The target was a bacterial N-acetylglutamate synthase, or possibly one domain of it. The site was a surface of β-strands and adjoining loops, mixing histidines and a few charged groups with aromatic and aliphatic side chains.

The target sequence: MDYDGKFFRGRSNSPSGEVGSTTVFEYHQTGSRLWGSYSGGEVVEGHLLGTVADDGSLYFCYHHLNEAGRMMAGHCNSTPTRAADGQLVLQENWQWFTGDASTGYSEVEEIDATELGNSPISID

The starting design, a 66-residue minibinder: SRAELEARIEELERRAGELERRVAGKEGESPLELYKQQRRENPDIDLDDVIIFLEPRIAFLENQLQ

Folding the sequences together gives this model.
């Protein structure tokens, strides 16, 4: 699985999560090393760093500044699936390191670069 | 203690600032400066959470320099 240069947006999240449908991710990959950036919705600026397993699953730590001015960090296990149209959907089990250390579930879906031009979501 | 946490935060902020200057250009608002502004404006912020945020931030910045 090669995640380099792929974009994702939030699809669903547990109530304690901060990623939503206006949050956009840009992933990069070199070998098994994964990193990326994300922003939109409650997220002012976020970054992630982790690894890609042989089966395409991910493990990463993430950190971001939210719109409430809080510094947030956590970790995530991500499992790739494909929707009927071939789009990647990542199924994510996450846990905060900060705050009350709550856990949650989210999904993010692959989007192509042309969809970024049709959205108010900023990725700069 | 609070003093120990504040000393650790100052060290991490110095290191993050050095790394940020090496990774990103000087254009626009710096992510580190935005974080510092938010920390000053939120006096109730948990200092342990600040450290927990800064450590992966530094790791990410180090990755960008590879």
């Amino acid at each position: 699985m090669d995640y380099d240069g792929k974009f994702f947006r939030g699809r669903s999240n547990s109530p304690s999560g901060e990623v939503g449908s206006t949050t956009v991710f840009e992933y990069h990959q070199t070998g098994s090393r994964l990193w990326g950036s994300y922003s939109g919705g409650e997220v002012v600026e976020g970054h992630l760093l982790g690894t890609v397993a042989d089966d395409g699953s991910l493990y990463f730590c993430y950190h971001h500044l939210n719109e409430a001015g809080r510094m947030m960090a956590g970790h995530c296990n991500s499992t790739p699936t494909r929707a009927a149209d071939g789009q990647l959907v990542l199924q994510e089990n996450w846990q905060w390191f900060t705050g009350d250390a709550s856990t949650g579930y989210s999904e993010v879906e692959e989007i192509d670069a042309t969809e970024l031009g049709n959205s108010p979501i900023s990725i700069d | 203690s609070r003093a120990e946490l504040e000393a650790r935060i100052e060290e991490l902020e110095r290191r993050a600032g050095e790394l940020e200057r090496r990774v990103a250009g000087k254009e626009g608002e710096s992510p580190l400066e935005l974080y510092k502004q938010q920390r000053r404006e939120n006096p109730d912020i948990d200092l342990d959470d600040v450290i927990i945020f800064l450590e992966p931030r530094i790791a990410f910045l180090e990755n960008q320099l590879q």

Every structure here was computed, as was every gain, loss or tie in binding; none was measured. The binder laid its third helix across the strands, with its second helix and nearby loops alongside. Each candidate was made from, and compared with, the best design so far, called the parent.

The first candidate changed binder phenylalanine 53 to leucine. The ring, on the third helix, had rested against the target's His63, His64 and Met71. With leucine there, predicted binding was far worse, and no reliable pose emerged. Leucine is still hydrophobic, so this patch probably needed the reach and flat face of the ring.

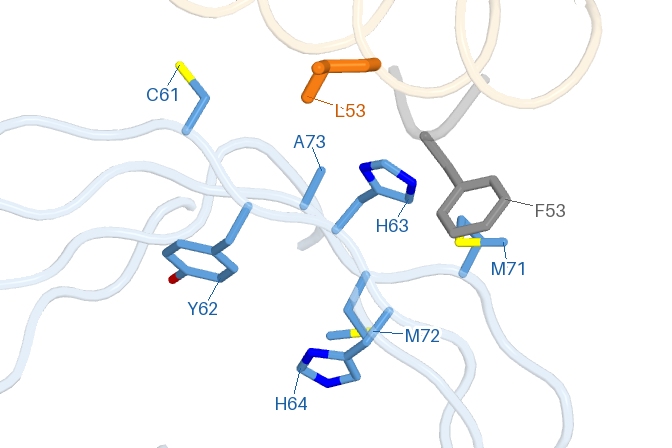
Phenylalanine 53 to leucine near target His63, His64 and Met71, with the old side chain gray, the new one orange and target residues blue. These views use one predicted model apiece and draw its polar contacts as dashes; a bond that most other predictions lack is treated as absent in the text.

Two turns along, binder phenylalanine 60 to tyrosine altered a ring that touched the target's Trp35, His47 and His63. This likely favored complex formation, and by a large margin. Tyrosine kept those contacts and added a hydrogen bond to His47, which plausibly explained the gain: a hydroxyl suits an aromatic site bordered by histidine. This candidate became the parent.

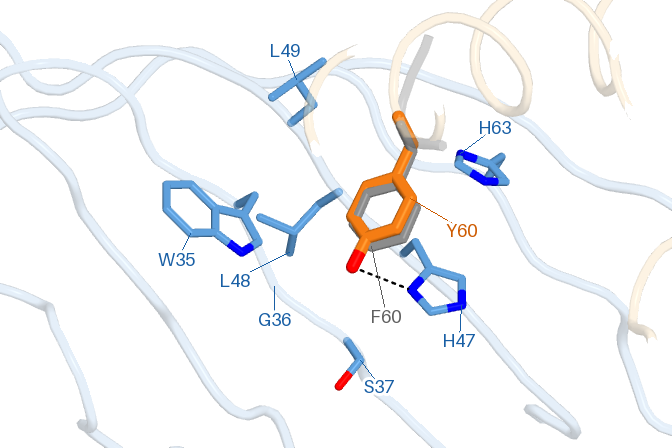
Phenylalanine 60 to tyrosine, with target Trp35, His47 and His63.

Binder aspartate 49 to valine was paired with glutamine 64 to isoleucine. At opposite ends of the third helix, the aspartate had touched target Thr98 and hydrogen-bonded to the Gly99 backbone, while the glutamine had bonded to target Trp35. The pair greatly weakened predicted binding, leaving no dependable model of the complex. Neither new side chain can hydrogen-bond, and either loss could have been responsible.

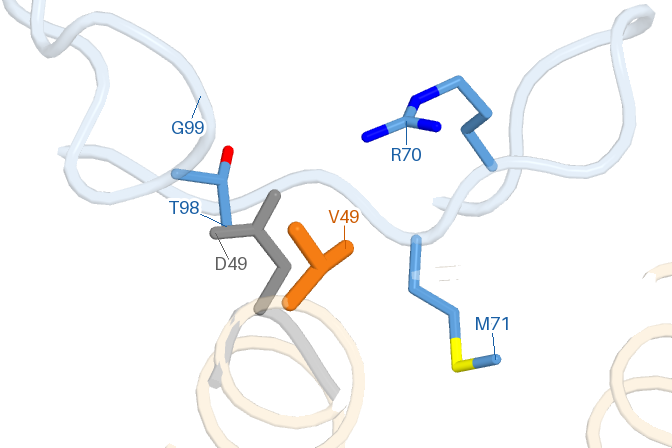
Aspartate 49 to valine, overlaid on the parent's pose, near target Thr98 and Gly99.

Next came binder glutamine 38 to lysine with arginine 57 to glutamine. Gln38, on the second helix, had lain against target Leu65 and Gly69; Arg57, on the third, had touched His63 and hydrogen-bonded to His47. Under these replacements, computed binding was much worse, and the binder could not be placed with confidence. Shortening and neutralizing the arginine was a plausible cause, though the lysine could not be cleared.

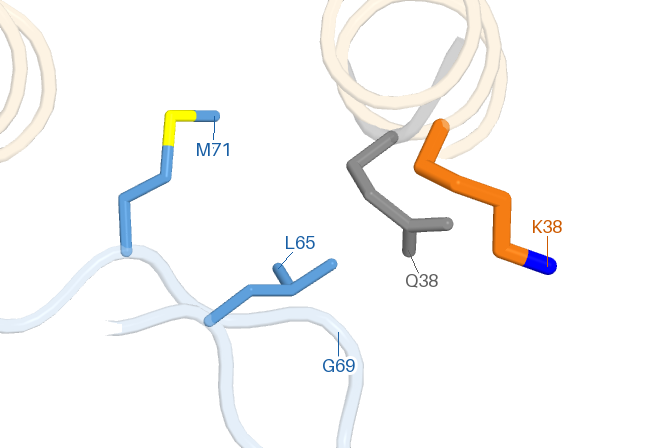
Glutamine 38 to lysine, overlaid on the parent's pose, with target Leu65, Gly69 and Met71.

Binder tyrosine 35 to tryptophan and tyrosine 60 to histidine were tried together. In the parent, Tyr35 reached from the second helix to target Leu65, and Tyr60 sat among target Trp35, His47 and His63. The combination likely disfavored complex formation severely. There was no trustworthy pose to inspect, so crowding by tryptophan and poorer filling by histidine both remained possible.

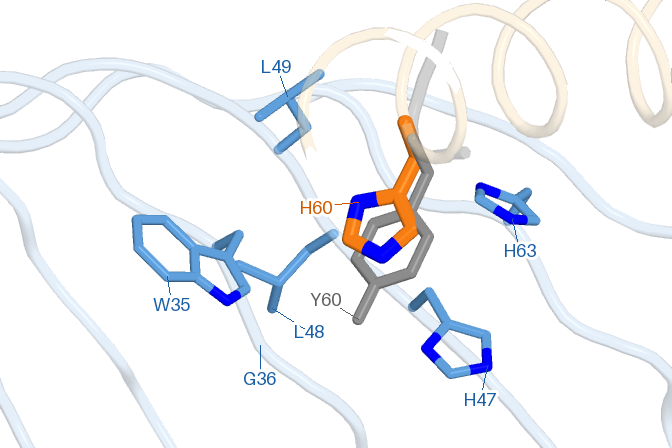
Tyrosine 60 to histidine, overlaid on the parent's pose, with target Trp35, His47 and His63.

Another candidate combined binder glutamine 38 to glutamate, beside target Leu65 and Gly69, with aspartate 46 to serine, at a loop position without lasting target contact. This sharply weakened modelled binding. Glutamate touched the same residues and serine stayed clear, so the contacts offered no explanation. A charge beside leucine may have been costly, or Asp46 may have helped shape the binder's loop.

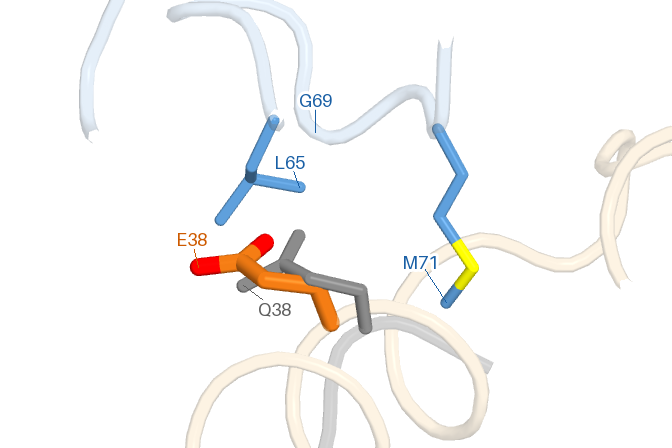
Glutamine 38 to glutamate, with target Leu65, Gly69 and Met71.

Binder isoleucine 45 to tyrosine came with tyrosine 60 to phenylalanine. The loop isoleucine had only grazed target Gly69 and Met71, while Tyr60 held its bond to His47. With both replacements, predicted binding was essentially unaffected. Phe60 lost that bond, but Tyr45 leaned on target Arg70 and bonded to the Met71 backbone. Since the hydroxyl at 60 had earlier been worth so much, Tyr45 may have compensated for its removal. The parent was kept.

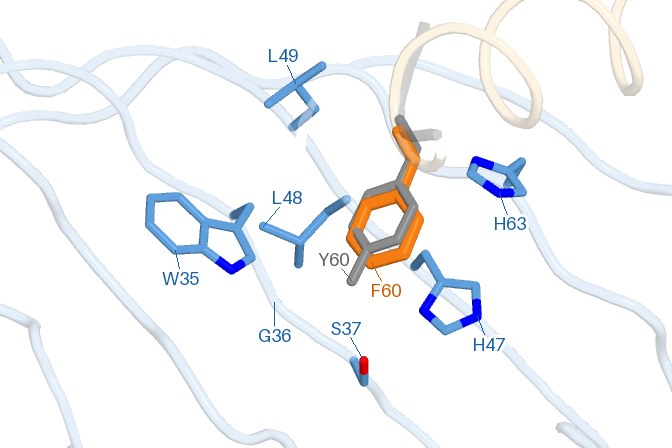
Tyrosine 60 to phenylalanine, with target Trp35, His47 and His63.

Binder leucine 34 to tryptophan enlarged a second-helix residue that touched target Leu65. It likely disfavored complex formation strongly, and no credible pose was found. The indole may have been too bulky to fit between this helix and the target.

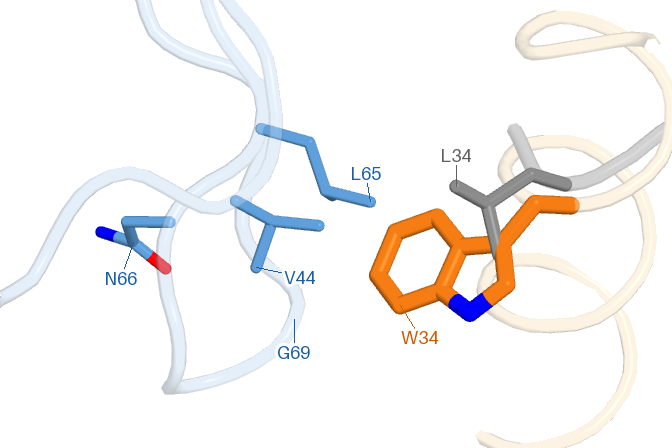
Leucine 34 to tryptophan, overlaid on the parent's pose, near target Val44, Leu65 and Asn66.

Binder tyrosine 35 to valine was then joined by alanine 59 to isoleucine. The tyrosine had contacted target Leu65, and the alanine, on the third helix, had just brushed target Leu49. Together they weakened predicted binding a great deal. Val35 met Met71 instead, and Ile59 gained little. Binder Gln38 lost Leu65, and Gln64 still touched target Trp35 but no longer hydrogen-bonded to it. Both new residues are β-branched and less comfortable in helices, which may have shifted the fit.

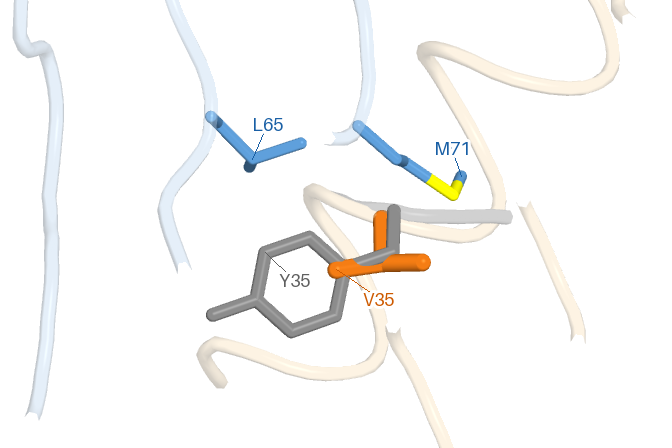
Tyrosine 35 to valine, with target Leu65 and Met71.

Binder aspartate 49 to alanine, made alone, trimmed the residue that met the target's Thr98 and Gly99 backbone. Under this replacement, expected binding was far worse, with no well-defined complex. The carboxylate probably anchored this end of the helix to the target loop, a job that neither alanine nor the earlier valine could do.

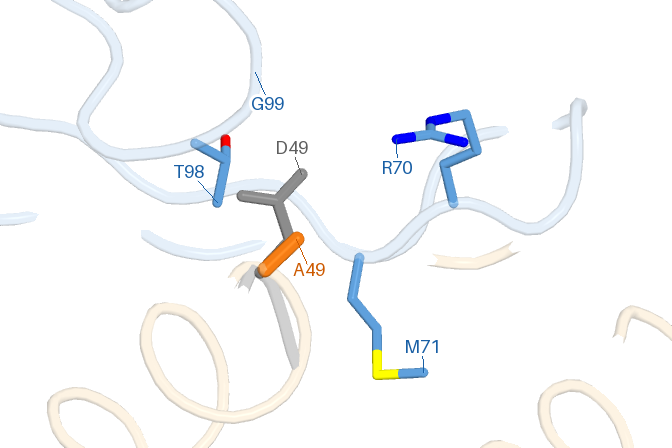
Aspartate 49 to alanine, overlaid on the parent's pose, near target Thr98 and Gly99.

Binder arginine 57 to histidine replaced the side chain that lay along target His63 and bonded to His47. It likely disfavored complex formation to a large degree. The histidine touched and hydrogen-bonded to His63, but no longer engaged His47, and binder Tyr60 lost its own bond to that residue. The shorter side chain apparently could not sustain the polar network around His47.

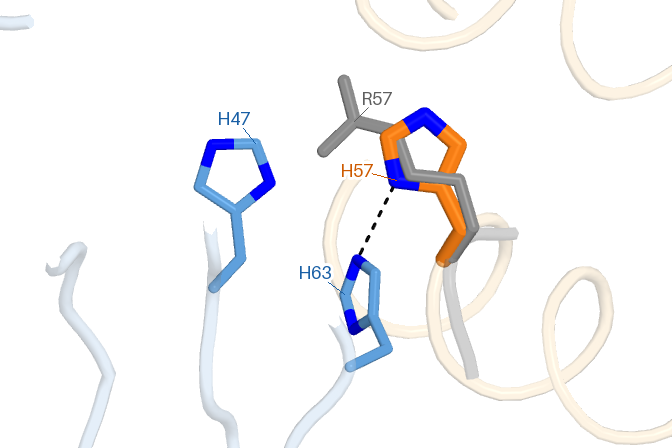
Arginine 57 to histidine, with target His47 and His63.

Binder leucine 34 to proline was combined with proline 56 to leucine. Leu34 had touched target Leu65, and Pro56, within the third helix, had touched His63. The pair plainly strengthened predicted binding and became the parent. Leu56 spanned target Cys61, His63 and Phe97. Pro34 made no persistent contact, but binder Leu32 now reached Leu65, and Tyr35 met Gly69 and bonded to the Asn66 backbone; binder Gln38 let go of Leu65, and Ile52 of Thr98. Leucine may have filled a hydrophobic patch and regularized its helix, while proline may have reseated the second helix. Neither was tested alone.

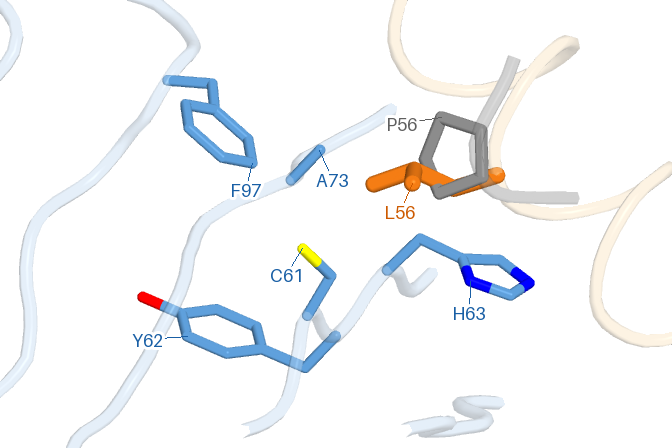
Proline 56 to leucine, with target Cys61, His63 and Phe97.

On this parent, binder proline 31 to leucine accompanied asparagine 63 to phenylalanine. The proline, just before the second helix, had touched target Glu45; the asparagine had bonded to target Arg33 and touched Leu49. With the two together, modelled binding was worse. Leu31 still met Glu45, and Phe63 traded the hydrogen bond for packing against target Arg33, Trp35 and Leu49. Binder Ile45 picked up Met71 and Tyr60 picked up Leu48, but Leu32 lost Leu65, and Tyr35 lost Asn66 and Gly69. A loosened second helix seemed to outweigh the added packing.

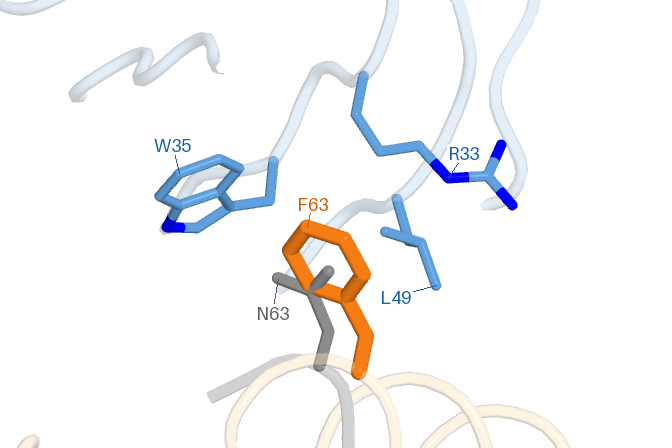
Asparagine 63 to phenylalanine, with target Arg33, Trp35 and Leu49.

Binder valine 50 to alanine and alanine 59 to leucine altered third-helix residues that, respectively, pressed against target Met71 and skimmed Leu49. They likely disfavored complex formation. Ala50 hardly reached Met71, Leu59 remained marginal, and binder Tyr35 and Ile45 both lost target Arg70. Thinner packing over the methionine was a reasonable suspect, though it was not isolated.

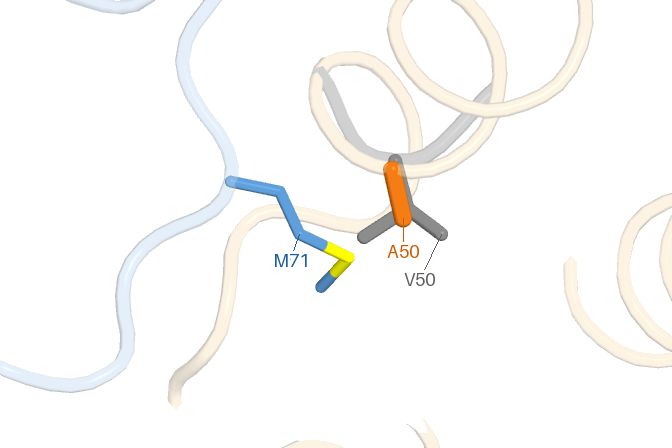
Valine 50 to alanine, with target Met71.

Binder aspartate 44 to serine changed a loop residue in only glancing contact with target Arg70. It left predicted binding about unchanged, and the parent stayed. Serine made no regular target contact, and binder Arg57 lost a hydrogen bond it made to His63 in this parent. Neither interaction appeared to count for much.

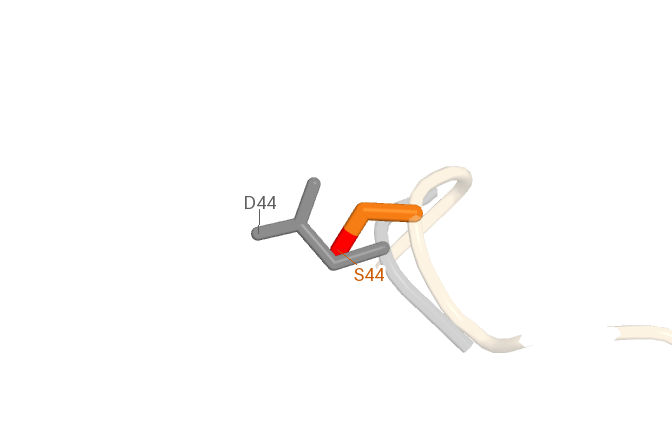
Aspartate 44 to serine, with no target residue near enough to draw.

Binder proline 31 to leucine, beside target Glu45, was then made by itself. Under it, computed binding was far worse. Leucine kept the Glu45 contact, but binder Leu32 and Tyr35 both left Leu65, and Tyr35 lost its bond to Asn66. Proline's rigidity probably positioned the start of the second helix. The milder loss when Phe63 was also present suggested that the phenylalanine had offset some damage.

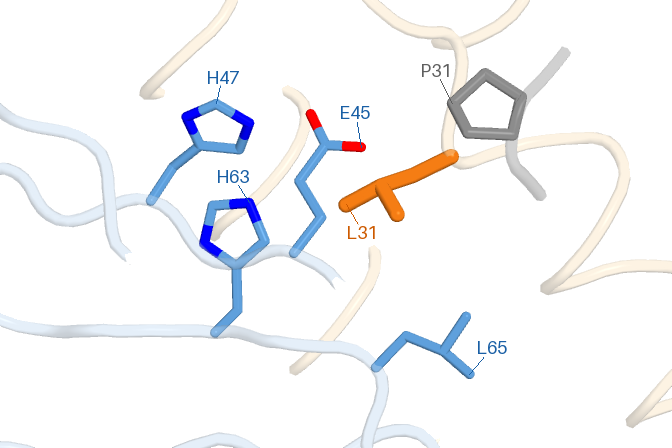
Proline 31 to leucine, with target Glu45, His47, His63 and Leu65.

Binder arginine 57 to leucine removed a side chain that, in this parent, formed a salt bridge with target Glu45 and both touched and hydrogen-bonded to His63. The replacement likely disfavored complex formation heavily, and no convincing pose remained. Like glutamine and histidine before it, leucine lacked arginine's combination of length and positive charge, which these polar neighbours seemed to require.

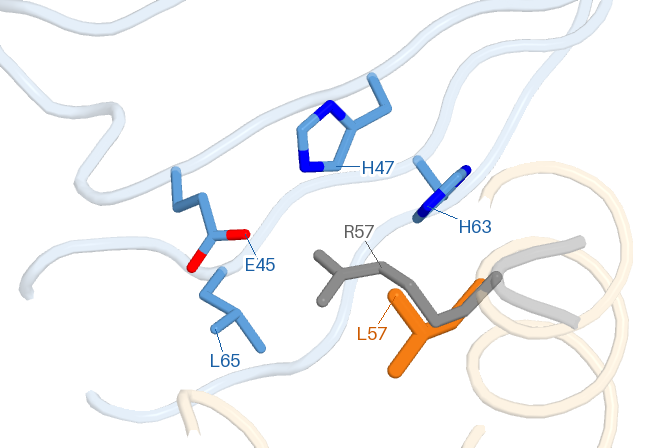
Arginine 57 to leucine, overlaid on the parent's pose, with target Glu45, His47 and His63.

Binder proline 31 to leucine, next to target Glu45, was also paired with tyrosine 35 to alanine. The tyrosine had covered target Leu65, Gly69, Arg70 and Met71 and bonded to the Asn66 backbone. The pair weakened predicted binding. Leu31 kept Glu45 and Ala35 kept only Met71, while binder Leu32 lost Leu65, Ile45 lost Arg70 and Arg57 lost its salt bridge. Yet the drop was smaller than with Leu31 alone, which the contacts did not explain, so the value of Tyr35 stayed uncertain.

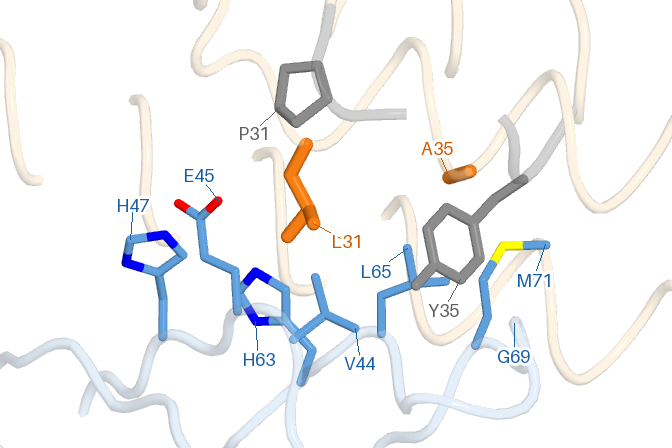
Tyrosine 35 to alanine and proline 31 to leucine, with target Glu45, Leu65, Gly69 and Met71.

The best design overall carried phenylalanine 60 to tyrosine, leucine 34 to proline and proline 56 to leucine. It was predicted to bind far better than the starting design, with a confidently modelled interface.

Its sequence: SRAELEARIEELERRAGELERRVAGKEGESPLEPYKQQRRENPDIDLDDVIIFLELRIAYLENQLQ

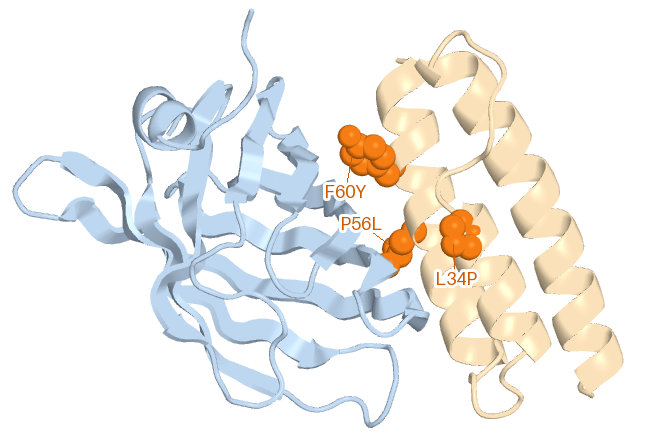
The final complex, with the target pale blue, the binder pale orange and side chains that differ from the start as orange spheres.

The predictions favored a binder whose third helix combined aromatic packing with well-placed polar groups. The clearest preferences were phenylalanine at binder position 53 over the target's His63, His64 and Met71; tyrosine at 60, bonding to His47 beside Trp35; arginine at 57, reaching Glu45 and His63; and aspartate at 49 for the Gly99 backbone. Proline at 31 was also preferred, apparently to seat the second helix against target Leu65.

Evidence from paired replacements was less direct. It favored binder Leu56 toward target Cys61 and Phe97 together with Pro34, and keeping Val50 over Met71. Tyrosine at 45 and phenylalanine at 63 showed possible compensating value, while position 44 tolerated serine. The predictions argued against shrinking the ring at 53, stripping the polar groups from 49, 57 or 60, putting tryptophan at 34, or exchanging Pro31 for leucine, even though leucine touched the same target residue.